Q: The site on this target, an N-acetyltransferase domain-containing protein from Planctomycetota, mixes greasy side chains with charges and exposed backbone. How can a nanobody cover the greasy parts without stranding the polar ones?

The target: MITNLKKQHAAQVANLHIKGISTGFISSLGVGFVTALYESIAEDKNSFGFVALEDDKVLGFAAFSSNLSKLYKFVIWKKGLKFGFIVARRMLSIQNIKKIGANLFYPKKMKQMNLPDAELLSIVVAPEGRGKGIAKQFTEAGLEECRKRQIEKVKVLVAADNEAANKLYQKCGFQLAAQIDSHGVKSNVFVVKVRNIGI

The starting nanobody: QVQLVESGGGLVRTGGSLRLSCAASGSTSDILLTKWYRQAPGLQREWIATIWKTGYIDYASSVEGRFTGSRENEETVYLYLNNLEPEDTAVYYCEVYLLRTGESYWGQGTQVTVSS

A: Every structure and binding effect here is predicted, not measured. Numbering runs sequentially along each chain, with no antibody scheme.

Initially, the binder's Leu32, Leu33 and Tyr97 rest on the target's Met113, while its Lys35 hydrogen-bonds to Gln112 and Asn114. Trp52, Thr54 and Tyr56 of CDR2 lie along the target strand around Ala177. The binder's Asp58 and Glu64 form salt bridges with Lys153 and Lys193. This design is the baseline until a step improves on it.

Q: How would Asp58→Ile with Leu99→Phe change the interaction?

A: It is predicted to weaken greatly. Isoleucine cannot keep the bridge to the target's Lys153, and phenylalanine adds bulk where CDR3 meets its Ile180. No reliable pose emerges, and either mutation could be responsible.

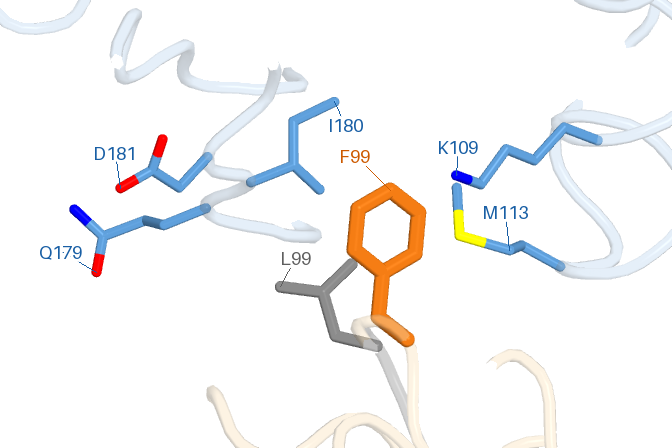
Leu99→Phe near the target's Gln179, Ile180 and Asp181, with old side chains gray, new ones orange and target residues blue. The close-ups each come from a single predicted structure, whose polar contacts are dashed; a bond that most other predictions lack is treated as absent in the text.

Q: Is Leu32→Arg with Thr54→Leu a gain-of-affinity pair?

A: No, predicted affinity falls sharply, and the docking becomes uncertain. Arginine brings charge to a CDR1 position beside the target's Met113. Leucine lacks the hydroxyl of Thr54, which hydrogen-bonds to the target backbone at Leu176 and Ala177. Both are plausible costs.

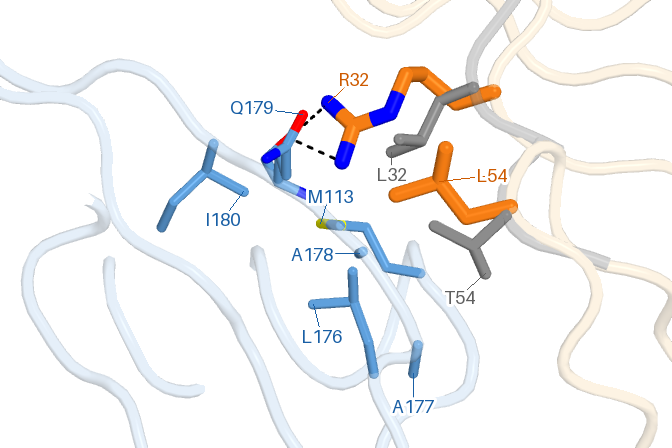
Thr54→Leu and Leu32→Arg with the target's Met113 and Leu176 through Ile180.

Q: Is Asp58→Ser with Tyr97→Leu worth it?

A: Probably not; binding is predicted to drop steeply. Serine gives up the charge facing the target's Lys153, and leucine replaces the ring against Met113. The model offers no dependable arrangement to inspect.

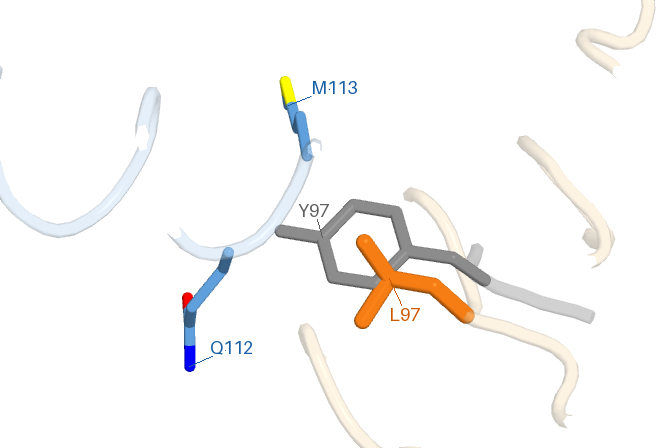
Tyr97→Leu beside the target's Gln112 and Met113.

Q: What would Asp58→Ser do with Tyr97→Met instead?

A: It would again weaken predicted binding severely. A flexible methionine facing the target's Met113 restores no clear pose. Suspicion falls on the shared serine, though both steps also remove the tyrosine.

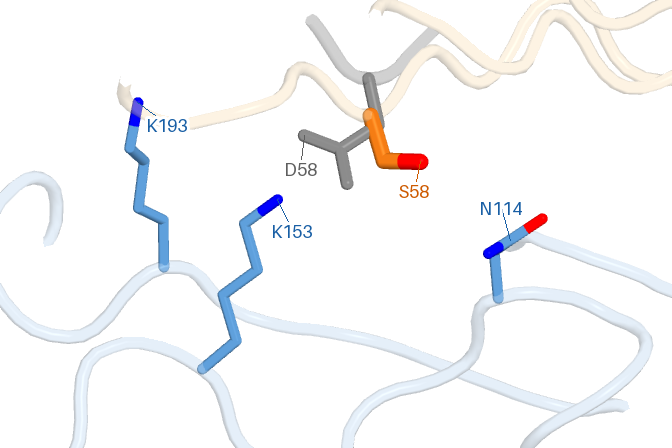
Asp58→Ser near the target's Asn114, Lys153 and Lys193.

Q: Do Leu32→Glu and Tyr97→Asp raise affinity?

A: No, predicted affinity is about unchanged. Glu32 still leans on the target's Met113, while Asp97 finds no lasting partner. The binder's Lys35 loses its hydrogen bonds, but Trp52 gains one to the Met113 backbone. Tyr97 thus seems replaceable, at least in this pairing. The baseline stays.

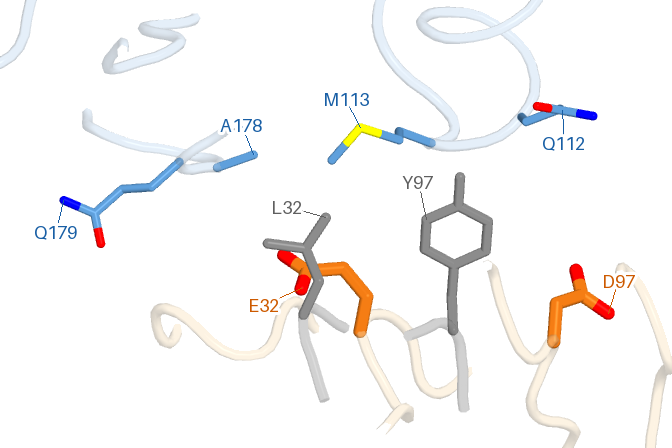
Leu32→Glu and Tyr97→Asp with the target's Gln112, Met113, Ala178 and Gln179.

Q: Would Leu33→Gln with Asp58→Asn be worthwhile?

A: Probably not; a large loss of binding is expected. Glutamine puts a polar group where leucine covers the target's Met113, and asparagine removes the charge paired with Lys153. Without a trustworthy pose, the cause stays open.

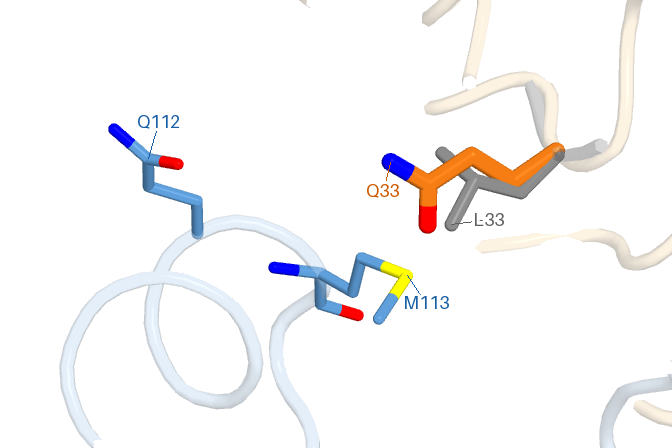
Leu33→Gln near the target's Gln112 and Met113, laid onto the earlier design's pose.

Q: How would Asp58→Lys alone affect things?

A: It would greatly weaken the predicted interaction, leaving no settled pose. A positive charge replaces the partner of the target's Lys153, so repulsion is a reasonable inference.

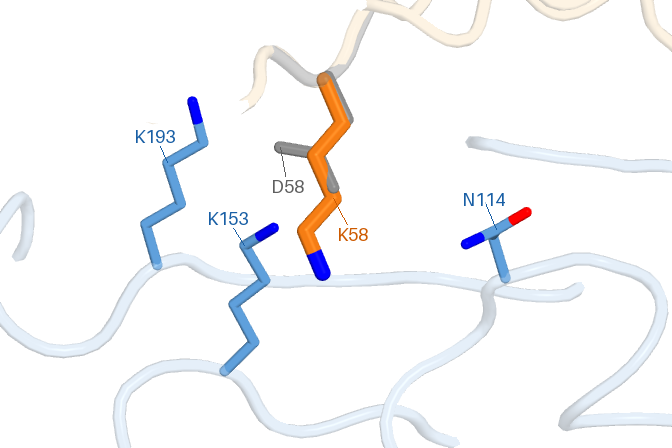
Asp58→Lys near the target's Asn114, Lys153 and Lys193, laid onto the earlier design's pose.

Q: Does Thr50→Ala with Leu99→Asn increase affinity?

A: Yes, predicted affinity improves. Leu99 rests against the target's Ile180, whereas Asn99 hydrogen-bonds to the backbone of Gln179 and Asp181. An amide suits an exposed strand because it both donates and accepts. In CDR2, Thr50 only grazes the target's Asn114, and alanine has no persistent contact. Leu32 also slips off Met113. The credit cannot be divided, and both mutations enter the baseline.

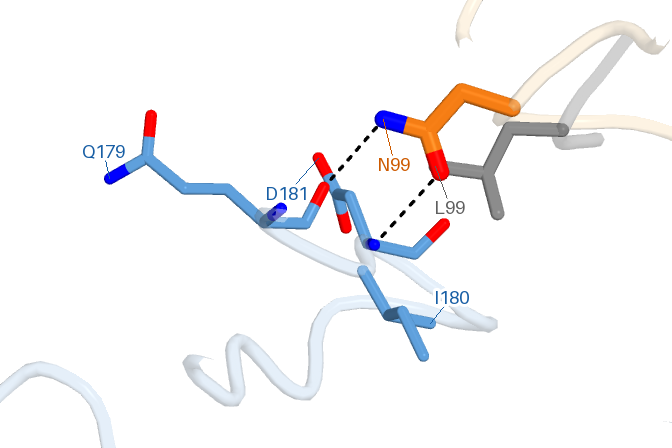
Leu99→Asn beside the target's Gln179, Ile180 and Asp181.

Q: Is there any profit in Leu33→Ile with Tyr56→Leu?

A: Probably not; binding is predicted to fall. Ile33 merely brushes the target's Met113, and Leu56 keeps Gln175 and Ala177 but loses the tyrosine's reach to Val191. The binder's Lys35 also drops its bond to Asn114. Similar greasiness apparently cannot replace shape.

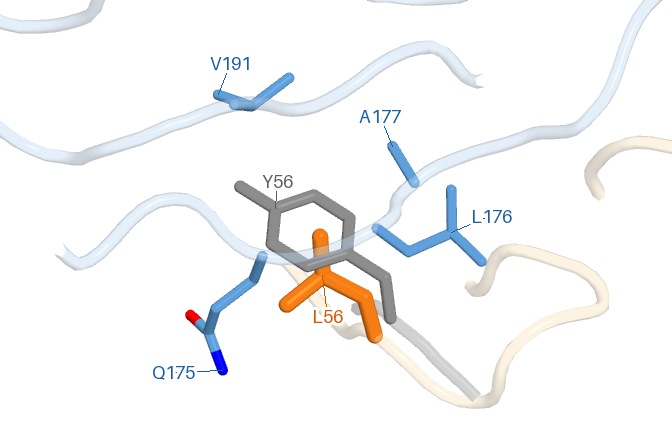
Tyr56→Leu with the target's Gln175, Leu176, Ala177 and Val191.

Q: What would Trp52→Met with Tyr56→Met do?

A: It would weaken binding, by prediction. Met52 leaves the tryptophan's partners on the target, Leu115, Ala177 and Ala178, for Met113. Met56 keeps the tyrosine's partners, but the Lys35 bond to the target's Asn114 goes. Flexible chains may cover this surface less well than flat rings.

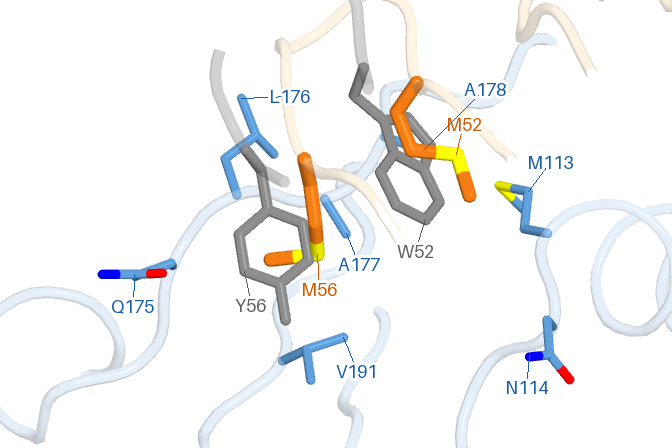
Tyr56→Met and Trp52→Met with the target's Met113, Asn114, Gln175 through Ala178, and Val191.

Q: Are Thr54→Gly and Tyr56→Glu affinity-raising mutations?

A: No, computed affinity drops heavily, with no convincing pose. Glycine removes the hydroxyl facing the target's backbone, and glutamate puts charge where a ring covers Ala177 and Val191. Together they probably undo the hold on this strand.

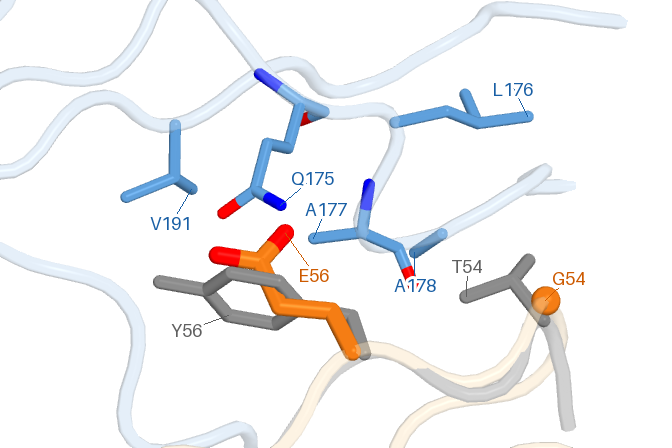
Tyr56→Glu and Thr54→Gly near the target's Gln175 through Ala178 and Val191, laid onto the earlier design's pose.

Q: Is Trp52→Phe worth making?

A: Probably, yes; a large gain in binding is predicted. Phenylalanine keeps the target's Leu115, Ala177 and Ala178, and the binder's Leu32 returns to Met113. Such similar contacts hardly explain the size of the gain, though the smaller ring may fit more comfortably. Phe52 joins the baseline.

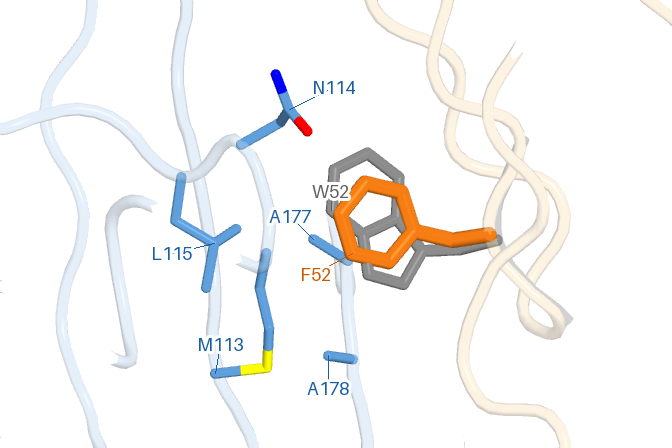
Trp52→Phe among the target's Met113, Asn114, Leu115, Ala177 and Ala178.

Q: How would Leu33→Val with Asn99→Asp alter the interaction?

A: It likely wouldn't, according to the prediction. Valine only skims the target's Met113. Asp99, whose side chain cannot donate a hydrogen bond, loses the bond to the Gln179 backbone and sits loosely near Lys109 and Asp181. Why these losses cost so little is unclear. Neither mutation is kept.

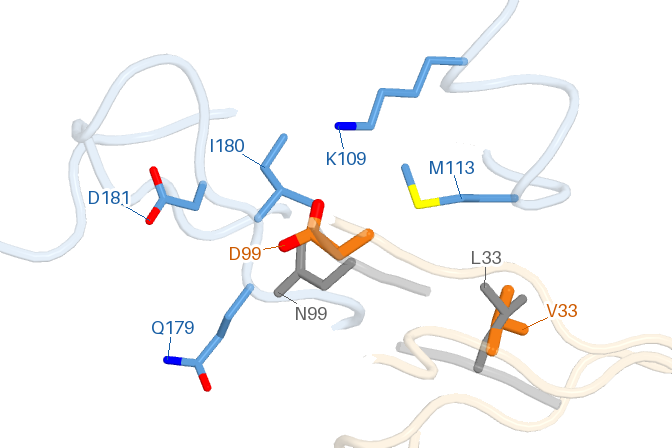
Asn99→Asp and Leu33→Val with the target's Lys109, Met113 and Gln179 through Asp181.

Q: Does reverting with Ala50→Thr and Asn99→Leu gain affinity?

A: No, it reduces predicted affinity. Ala50 by now touches the target's Asn114, and threonine adds a hydrogen bond there, but Leu99 trades the Gln179 backbone bond for contact with Ile180. The alanine and asparagine pair is therefore favored with either ring at position 52.

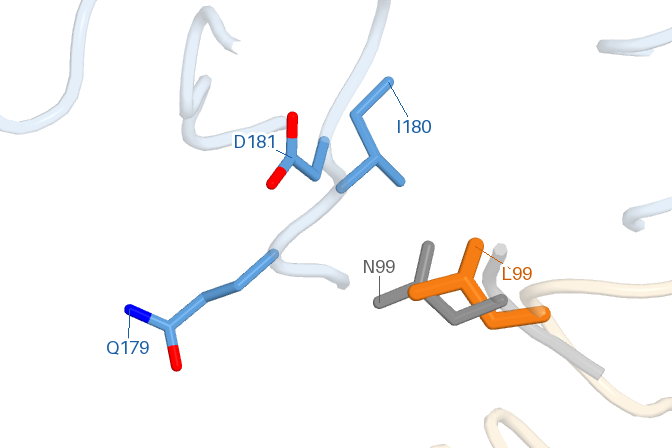
Asn99→Leu beside the target's Gln179, Ile180 and Asp181.

Q: Would Leu32→Phe with Asp58→Lys pay off?

A: Probably not; binding is predicted to fall a long way. Phe32 extends from the target's Met113 to Lys109 and Ile180, and Lys58 bonds to the Asn114 backbone. However, the salt bridges to Lys153 and Lys193 vanish, and the binder's Tyr97 leaves Met113. Lysine is the likelier cause, given its effect alone.

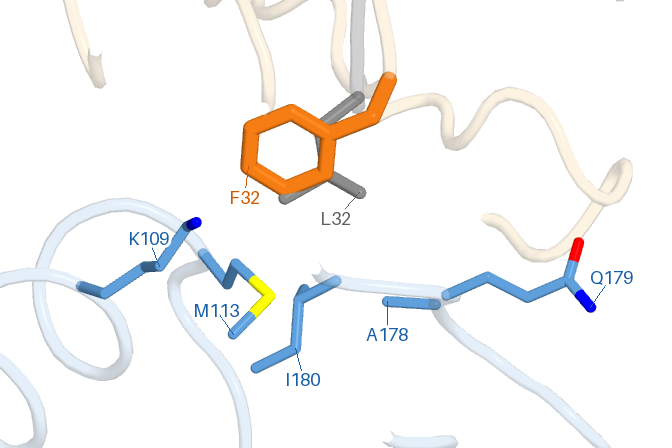
Leu32→Phe with the target's Lys109, Met113 and Ala178 through Ile180.

Q: How would Ala50→Gly with Asp58→Asn change the interaction?

A: It is predicted to strengthen it, and both mutations enter the baseline. Asn58 exchanges the Lys153 bridge for hydrogen bonds to the target backbone at Met113 and Asn114. Gly50 lets go of Asn114, which now bonds to the framework's Trp47 instead of Lys35. The Glu64 bridge and the Thr54 bond to Leu176 are lost too.

Glycine may make room for this rearrangement. Asn58 fared very differently alongside Gln33 on the starting design, so its value probably depends on context.

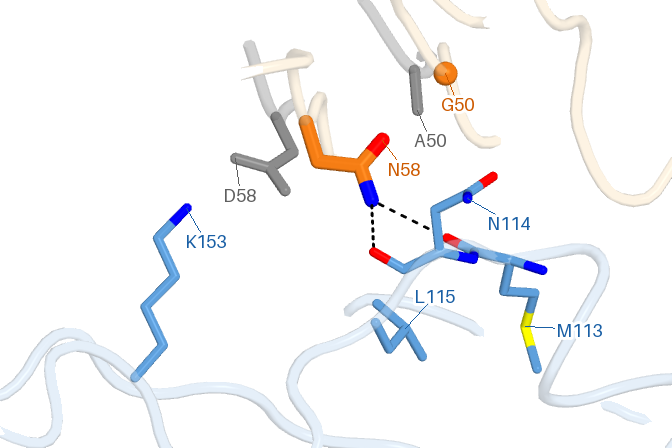
Asp58→Asn and Ala50→Gly near the target's Met113, Asn114, Leu115 and Lys153.

Q: Which design comes out best overall?

A: The one carrying Thr50→Gly, Trp52→Phe, Asp58→Asn and Leu99→Asn. Its interface is confidently modelled, and it is predicted to bind far better than the start.

Its sequence: QVQLVESGGGLVRTGGSLRLSCAASGSTSDILLTKWYRQAPGLQREWIAGIFKTGYINYASSVEGRFTGSRENEETVYLYLNNLEPEDTAVYYCEVYLNRTGESYWGQGTQVTVSS

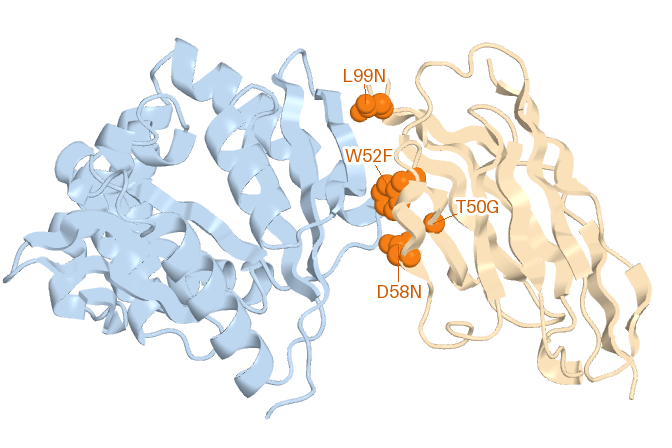
The final complex, with the target pale blue, the binder pale orange and side chains that differ from the start as orange spheres.

Q: What does this target want from a binder?

A: The predictions favor close nonpolar cover around the target's Met113 and Ala177, bordered by hydrogen bonds to its backbone. The clearest preference is a compact aromatic, phenylalanine, at binder position 52. Leu33 covers Met113, Thr54 bonds to the Ala177 backbone, and Tyr56 reaches Val191, although these three were only changed in pairs.

They also favor a small residue at 50, together with asparagines at 99, facing the target's Gln179 to Asp181, and at 58, facing Met113 and Asn114. Positions 32 and 97 look more tolerant.

The predictions argue against lysine at 58, stripping the hydroxyl from 54, or replacing the rings at 52 and 56 with flexible chains. Giving up the Asp58 salt bridge is favored only with asparagine there, in a design that also carries Gly50, Phe52 and Asn99.